User: The target is an antibiotic biosynthesis monooxygenase from Propionibacteriales: MFVQVVRGVVADPAATFARLDDWLERLAPGAAGWLGTTAGVTADGELVSFVRFASAADARRSSDRVEQGLWWAGSVLLFTGDVVFDNYDDVELVGDGGADGAGTVEVLLGRTRRGRSAQELGARLAALTADPATGAIGGLLGHHDDGQFTHALWFCRSVSARAEPVLDPRSLRAGRLVGVDVRVLRLQSLWFGSPERAGRPA
The starting binder is a nanobody, numbered sequentially along its chain: EVQLVESGGGLVQAGGSLRLFCAASGFTISNDHMAWLRQAPGKRREWVALINKDGDAKYADSVKDRFTISRDNAKNTVSLQMNSLKPEDTAIYFCARIDTDYPVLWGQGTQVTVSS

A model of the two together, with the target as the first chain:
Amino acid sequence: MFVQVVRGVVADPAATFARLDDWLERLAPGAAGWLGTTAGVTADGELVSFVRFASAADARRSSDRVEQGLWWAGSVLLFTGDVVFDNYDDVELVGDGGADGAGTVEVLLGRTRRGRSAQELGARLAALTADPATGAIGGLLGHHDDGQFTHALWFCRSVSARAEPVLDPRSLRAGRLVGVDVRVLRLQSLWFGSPERAGRPA
Amino acid sequence: EVQLVESGGGLVQAGGSLRLFCAASGFTISNDHMAWLRQAPGKRREWVALINKDGDAKYADSVKDRFTISRDNAKNTVSLQMNSLKPEDTAIYFCARIDTDYPVLWGQGTQVTVSS
């Protein structure tokens, strides 16, 4: 499994989701190995998108298409700052990795502290959702050898909004598992795309 | 140090031609989409032309048949030949690298002014 995480501040979430709708209609049918995309926007306007492919090679073939490049050339104009791509070949899944049906998404991103492993991080993160009442229905953890990681959890629609996120960085910092620069994001406006929906009329 | 530097801009009469150049340093363009975008005074930045790693090119409708994007991987450059220039083409022209392995990279831009 390969996951591309795309991040950047957008001024107009509705216009951004319209670009994703265009991608789903026009480009998804030709995106061999695409498994689905979950995207959302924080209250501060930061887009976070999780694009899943069966392999890095599939993702690269899709990215090399001139139509994909053109779609990006139009889409970068929706961002008011940098567009950042974080690509992960080493991905652990919660459930099937899809987020269809989620009501909220929490994202934890940063770097593990020196000498800590992806397995230690994964175990600690799994403990945060051990209680079924948390309502986590799926997620993913991407990790690099240099300690950079992105973790996302999808929560079912029936879960009430929480004052505090489940992915609380304070407890992870107290355990000295992650660096001080770890961020938690809560995605409030969500978009989903999957191969079952590709090429369908709206 | 990774950067793009545009050159070749200037003042030209309507109906004239210019050739813009974009030089890449700190990376090799051989595997990237390369694009030209432009920003006219008081307007949003808009895409103009894109070329993929294989040389396939696409153009905005407003510049089709007048502009040609090309890449020279050996010189690590991208160029934009602009013919039949109109006053509406007056803008700052930016070169961009679009590759999902790296952050989107912009040049600083070069001014093109087309007088009537």
């Amino acid at each position: 499994m390969f996951v591309q995480v795309v991040r950047g501040v957008v001024a107009d979430p509705a216009a951004t989701f319209a670009r994703l709708d265009d991608w789903l209609e026009r480009l998804a049918p030709g995106a061999a190995g695409w498994l689905g995309t979950t995207a959302g926007v924080t209250a501060d306007g930061e887009l976070v998108s999780f694009v899943r492919f069966a392999s890095a090679a599939d993702a690269r073939r899709s990215s090399d298409r001139v139509e994909q490049g053109l779609w990006w050339a139009g889409s970068v104009l929706l961002f008011t700052g940098d567009v950042v791509f974080d690509n992960y070949d080493d991905v652990e899944l919660v459930g099937d990795g899809g987020a269809d049906g989620a009501g909220t998404v929490e994202v934890l991103l940063g770097r593990t502290r020196r000498g800590r492993s992806a397995q230690e991080l994964g175990a600690r993160l799994a403990a945060l959702t051990a209680d079924p009442a948390t309502g986590a229905i799926g997620g993913l953890l991407g990790h690099h050898d240099d300690g950079q990681f992105t973790h996302a959890l999808w929560f079912c629609r029936s879960v009430s909004a929480r004052a505090e996120p489940v992915l609380d960085p304070r407890s992870l910092r107290a355990g000295r598992l992650v660096g001080v620069d770890v961020r938690v994001l809560r995605l409030q406006s969500l978009w989903f795309g999957s191969p079952e929906r590709a090429g369908r009329p709206a | 140090e990774v950067q793009l530097v545009e050159s070749g801009g200037g003042l030209v009469q309507a109906g004239g031609s210019l050739r813009l150049f974009c030089a890449a340093s700190g990376f090799t363009i051989s595997n990237d989409h390369m694009a030209w975008l432009r920003q006219a005074p008081g307007k949003r930045r808009e895409w103009v032309a894109l070329i993929n790693k294989d040389g396939d090119a696409k153009y905005a409708d407003s510049v089709k048949d007048r502009f040609t994007i090309s890449r020279d991987n050996a010189k690590n450059t991208v160029s934009l030949q602009m013919n039949s220039l109109k006053p509406e083409d007056t803008a700052i022209y930016f070169c961009a690298r679009i590759d999902t392995d790296y952050p989107v990279l912009w040049g600083q831009g070069t001014q093109v002014t087309v007088s009537s």
Where do they meet?

Advisor: Mostly along a helical stretch of the target from Arg60 to Leu77, beside strand residues Gln4, Phe85 and Asn87. The binder's CDR2 covers target Asp64 and Val66, its framework meets Leu70, Val76 and Leu77, and CDR3 reaches Arg60, Trp72 and the strands. All structures and outcomes here are computed, not measured.

User: Could the binder substitutions Lys58→Val and Thr100→His weaken the interaction?

Advisor: Unlikely; predicted binding stays similar, and the parent is unchanged. In CDR2, Val58 adds target Leu70 to its Val66 contact. In CDR3, His100 gains a hydrogen bond to target Gln68 but loses those to Ser63 and Asn87. Gains and losses may cancel.

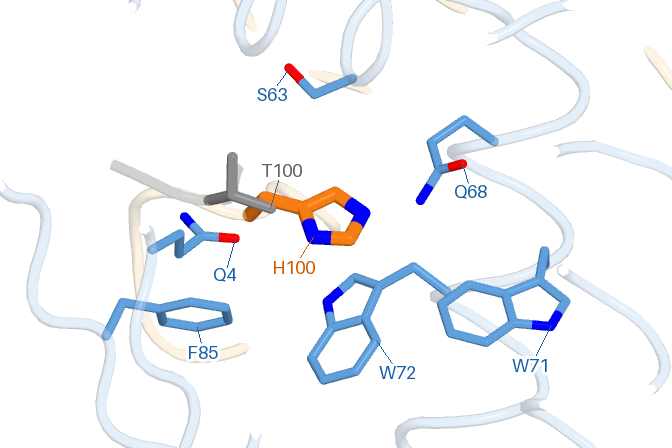
Thr100→His near Gln4, Ser63, Gln68 and Trp72, with the old side chain gray, the new one orange and target residues blue. The close-ups each come from a single predicted structure, whose polar contacts are dashed; a bond that most other predictions lack is treated as absent in the text.

User: What does Asp101→Thr do to binding?

Advisor: It weakens predicted binding. This CDR3 aspartate forms a salt bridge with target Arg60 and a hydrogen bond with Asn87. Neutral threonine makes neither, which probably explains the loss.

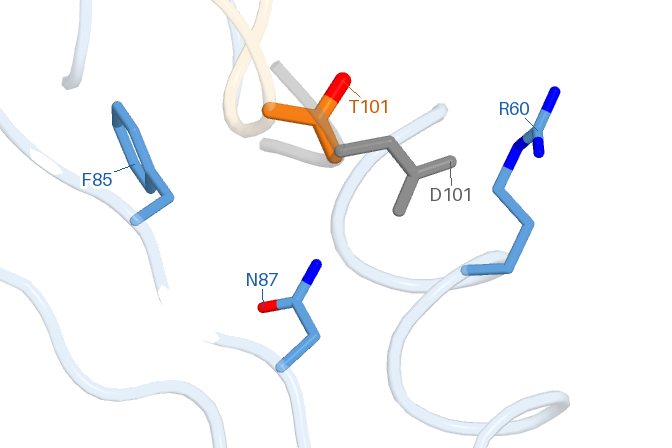
Asp101→Thr beside target Arg60, Phe85 and Asn87.

User: Sort Asp56→Phe with Tyr102→Val: stronger binder, weaker binder, or no change?

Advisor: Much weaker, by prediction. In the parent, CDR2's Asp56 rests against target Val66 and CDR3's Tyr102 grazes Phe85. The variant cannot be placed reliably on the target, so contacts cannot say which substitution is responsible.

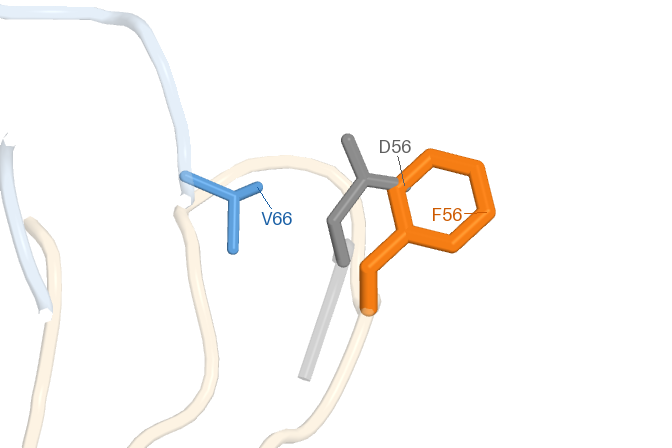
Asp56→Phe beside target Val66.

User: Is His33→Glu expected to increase affinity?

Advisor: No; a large decrease is expected, with no dependable model of the complex. CDR1's His33 hydrogen-bonds to the target's Ser63 backbone and lies against Asp64 and Gly69. A negative charge so near Asp64 may be repelled.

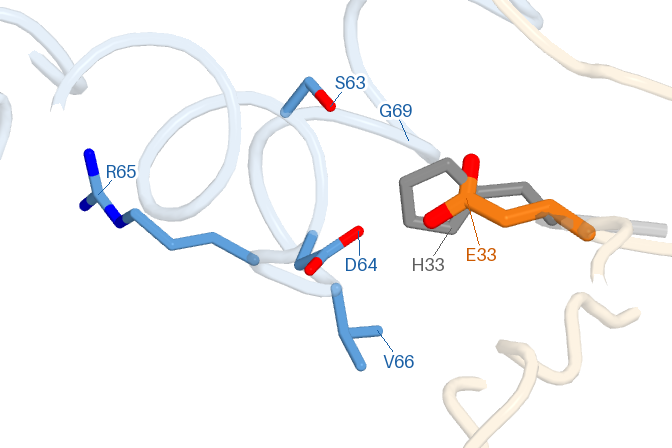
His33→Glu near target Ser63, Asp64 and Gly69.

User: Would you keep or drop Lys58→Gln with Tyr102→Trp?

Advisor: Drop it; predicted binding suffers. Gln58 touches target Val66 and Leu70, while Trp102, like tyrosine, only brushes Phe85. Binder Thr100 loses its bond to Asn87 and holds Gln4 through a backbone bond instead. Neither substitution can be blamed alone.

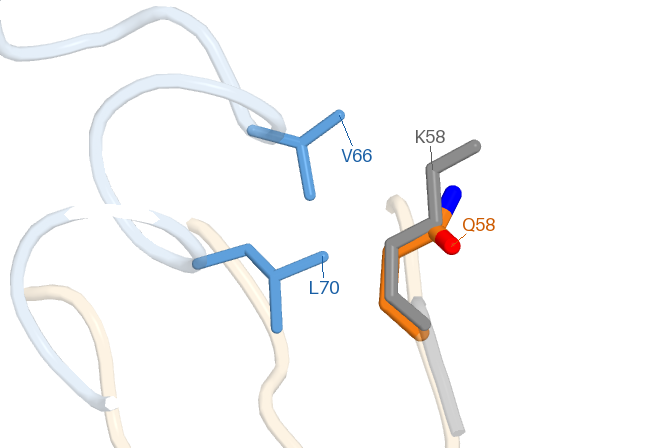
Lys58→Gln beside target Val66 and Leu70.

User: Could His33→Tyr with Thr100→Ser weaken the interaction?

Advisor: Yes, it likely weakens it greatly. Both original residues hydrogen-bond to target Ser63. Tyrosine may be too bulky against the helix, but the variant's placement is too uncertain to tell.

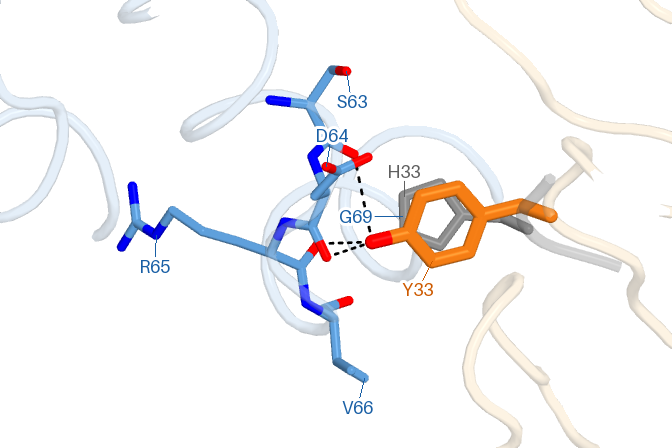
His33→Tyr near target Ser63, Asp64 and Gly69.

User: What do Asp99→Glu and Pro103→Leu do together?

Advisor: They sharply weaken predicted binding, leaving no trustworthy bound structure. In the parent's CDR3, Asp99 pairs with target Arg60 and Pro103 skims Val83. Lengthening the acid or freeing the proline's constrained backbone could each disturb the loop.

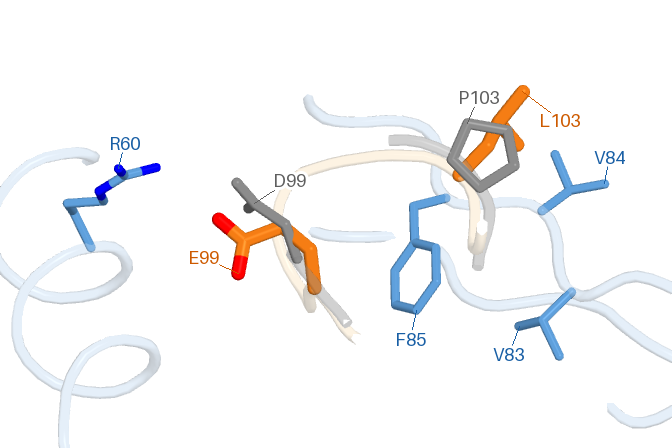
Asp99→Glu and Pro103→Leu near target Arg60, Val83 and Phe85.

User: Which bin for His33→Ser: stronger, weaker or unchanged?

Advisor: Weaker, in the predictions. Serine hardly reaches target Ser63 and gives up histidine's hydrogen bond and its contacts with Asp64 and Gly69. Binder Val104 also leaves target Val76. In this parent, nothing seems to compensate.

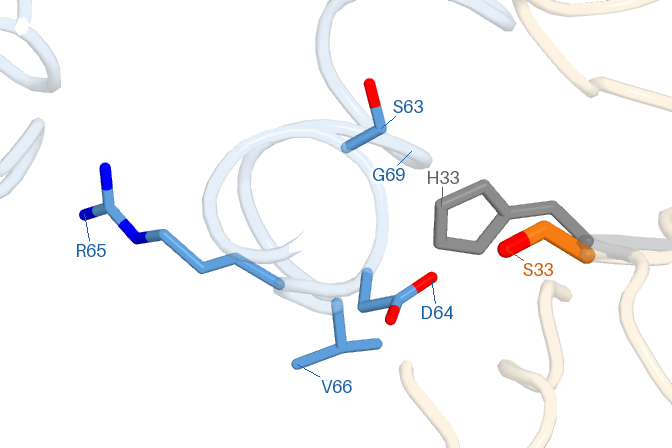
His33→Ser near target Ser63, Asp64 and Gly69.

User: Is Asp54→Tyr with Tyr102→Arg expected to increase affinity?

Advisor: Yes, an increase is expected, and this variant becomes the parent. In CDR2, Asp54 has no stable contact and Tyr54 just grazes target Asp64. Arg102 remains marginal at Phe85. Removing an acid near Asp64 may help, but the contacts explain little: binder Thr100 rearranges just as it does in two weaker variants.

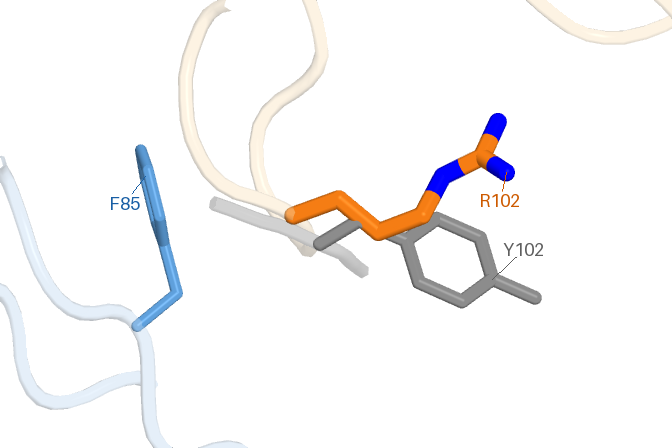
Tyr102→Arg beside target Phe85.

User: Keep or drop Thr100→Ser on its own?

Advisor: Keep it as the new parent; predicted binding improves. Serine retains the hydrogen bond to target Ser63, adds one to Gln68 and nestles against Trp72. Binder His33 gains a bond to the Arg65 backbone, and binder Pro103 settles onto Phe85. Shedding threonine's methyl group may let the loop sit better.

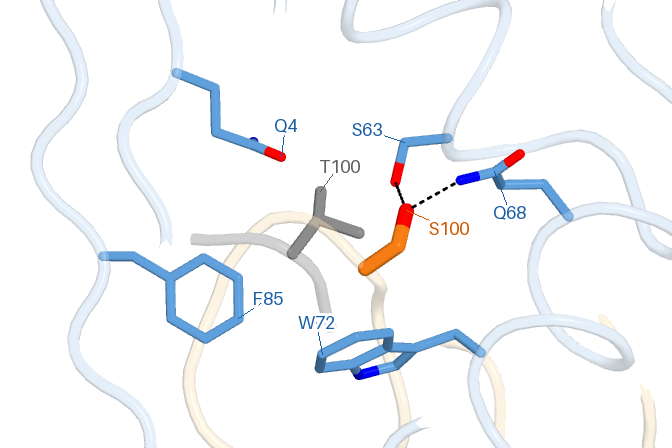
Thr100→Ser among target Gln4, Ser63, Gln68 and Trp72.

User: Could Ser100→Arg with Arg102→Ser weaken the interaction?

Advisor: Yes, a large loss is predicted. Arg100 contacts target Gln4 and Ser63 but loses serine's hydrogen bonds and its Trp72 contact. Ser102 only brushes Phe85, and binder Pro103 lifts off that ring. Either substitution could be unseating CDR3.

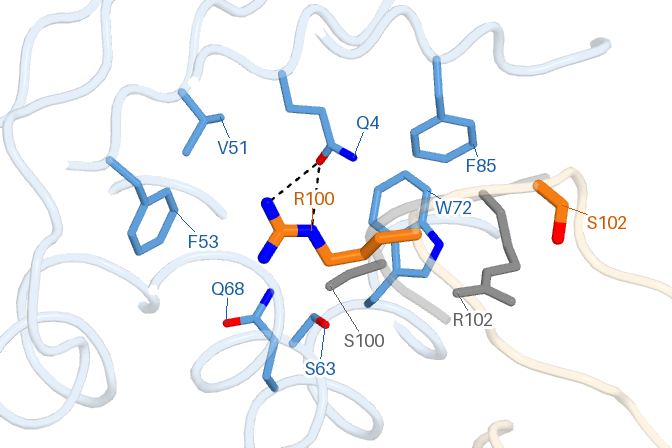
Ser100→Arg and Arg102→Ser near target Gln4, Ser63, Trp72 and Phe85.

User: What does Ser100→Asn do?

Advisor: It weakens predicted binding. Asparagine still bonds to target Ser63 and touches Gln68 and Trp72, but the Gln68 hydrogen bond disappears, as does binder His33's bond to Arg65. Polarity alone seems insufficient without the right geometry.

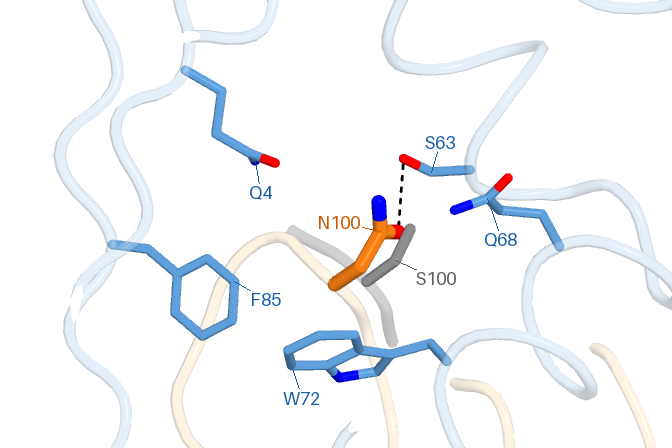
Ser100→Asn among target Gln4, Ser63, Gln68 and Trp72.

User: How would you sort Tyr54→Asn with Pro103→Leu?

Advisor: As a much weaker predicted binder. Asn54 loses the faint contact with target Asp64, and Leu103 lies against Val83 instead of Phe85. Binder Ser100 lets go of Gln68, and binder Asp99 loses its backbone bond to Trp72. Proline may hold CDR3 in shape, though it is never changed alone.

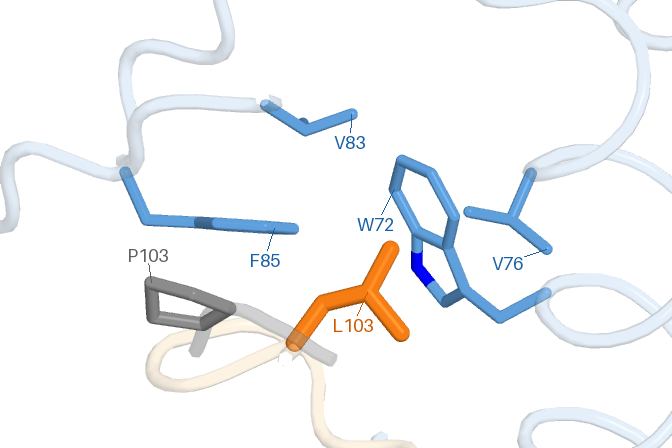
Pro103→Leu near target Trp72, Val83 and Phe85.

User: Is Arg102→Asn expected to increase affinity?

Advisor: No; a large decrease is expected, even though it removes a positive charge near target Arg60. Asn102 scarcely meets Phe85, and hydrogen bonds from binder His33, Asp99 and Ser100 to target Arg65, Trp72 and Gln68, respectively, are lost. Arginine may act indirectly, by supporting the loop's shape.

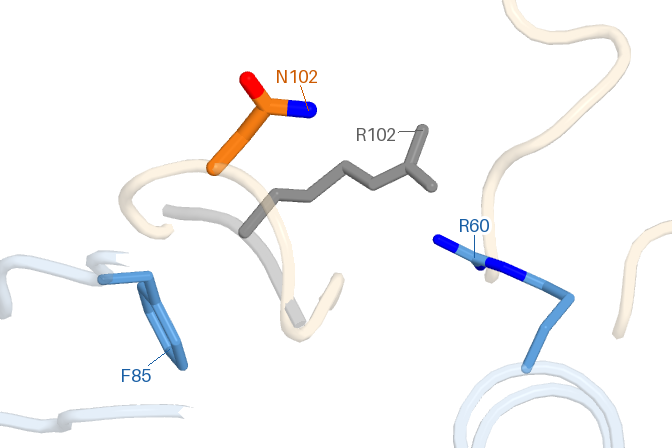
Arg102→Asn near target Arg60 and Phe85.

User: Would you keep or drop His33→Ser with Val104→Pro?

Advisor: Keep it; predicted binding improves, making this the parent. Ser33 gives up histidine's bonds to the target backbone, while Pro104 preserves the Val76 contact. Binder Asp99 gains a salt bridge to Arg60, though it also nears Asp64. Proline may stiffen CDR3 favorably, but it isn't tested alone, and Ser33 may behave differently in this background than in the starting one.

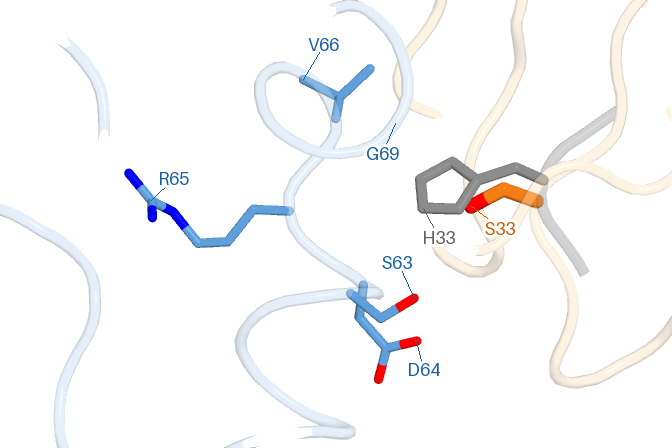
His33→Ser near target Ser63, Asp64, Arg65 and Gly69.

User: Could Asn52→Phe with Asp56→Phe weaken the interaction?

Advisor: Yes, it likely weakens it greatly. Both CDR2 rings touch target Val66, but Phe52 cannot replace asparagine's hydrogen bond to the Asp64 backbone. Binder Asp99 also loses its Arg60 salt bridge. Added hydrophobic contact apparently fails to cover those losses.

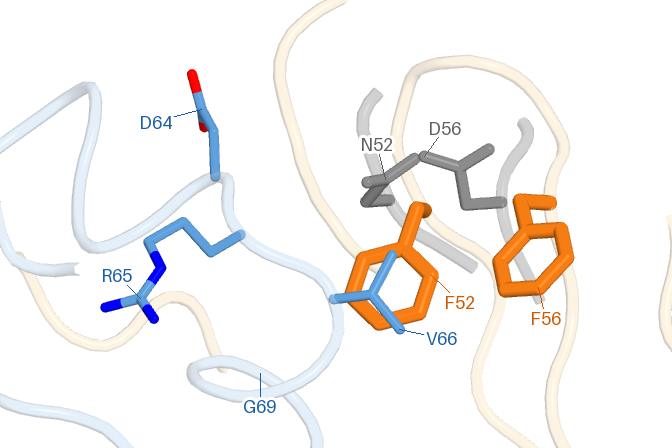
Asn52→Phe and Asp56→Phe near target Asp64, Val66 and Gly69.

User: What do Leu50→Tyr and Ser100→Asn do to binding?

Advisor: They weaken it greatly in the predictions. In CDR2, Tyr50 adds target Val66 to its Gly69 contact, but binder Asn52 and Lys53 lose their close fit against Val66 and Asp64, suggesting crowding. Asn100 again lacks the Gln68 bond, and binder Asp99 loses its salt bridge.

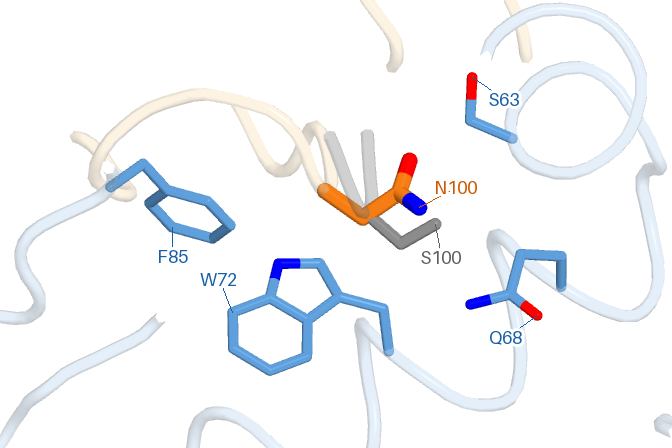
Ser100→Asn near target Ser63, Gln68 and Trp72.

User: Which bin for Ser100→Lys with Asp101→Glu?

Advisor: Much weaker, by prediction. Lys100 bonds to target Gln4 and touches Trp72, but abandons Ser63 and Gln68. Glu101 keeps the charge yet loses the Arg60 salt bridge and the backbone bond to Asn87. The longer side chains probably misalign this polar network.

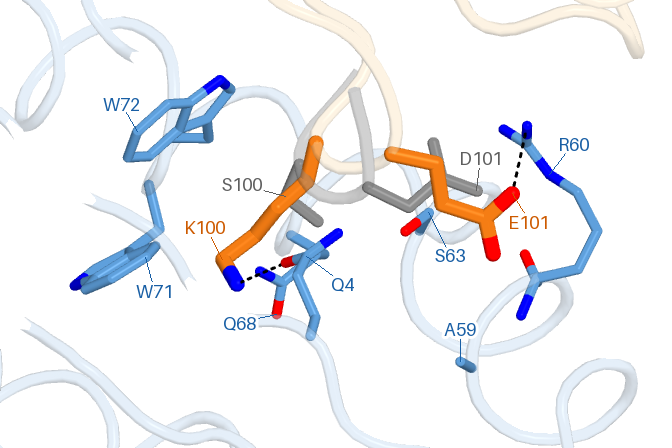
Ser100→Lys and Asp101→Glu near target Gln4, Arg60, Ser63 and Gln68.

User: Which design is best overall?

Advisor: The one carrying His33→Ser, Asp54→Tyr, Thr100→Ser, Tyr102→Arg and Val104→Pro. It is predicted to bind far better than the starting nanobody, with a confidently modelled interface.
Its sequence is: EVQLVESGGGLVQAGGSLRLFCAASGFTISNDSMAWLRQAPGKRREWVALINKYGDAKYADSVKDRFTISRDNAKNTVSLQMNSLKPEDTAIYFCARIDSDRPPLWGQGTQVTVSS

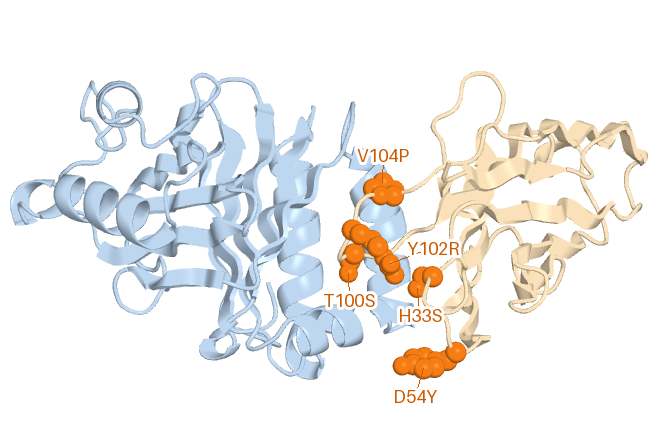
The final complex, with the target pale blue, the binder pale orange and side chains that differ from the start as orange spheres.

User: What does this target want from a binder?

Advisor: The predictions favor short polar side chains in CDR3: aspartates at binder positions 99 and 101 to pair with target Arg60, and serine at 100 to bond with Gln68 beside Trp72. They also favor Arg102, for reasons its direct contacts don't explain. The best design follows it with prolines at 103 and 104, against target Phe85 and Val76.

In CDR2, they favor retaining Asn52 for its bond to the target's Asp64 backbone, with Lys53 pairing with that residue's charge. Nonpolar contact comes from binder Ile98 on target Trp72 and Ala73, and from framework Leu37, Trp47 and Trp106 on Leu77, Leu70 and Val76, though these go unvaried.

The predictions argue against glutamate at binder position 33, threonine at 101, and asparagine at 100 or 102. Long basic residues at 100, glutamate at 99 or 101, leucine at 103 and aromatic rings at 33, 50, 52 or 56 also look unfavorable, but that evidence comes only from paired substitutions.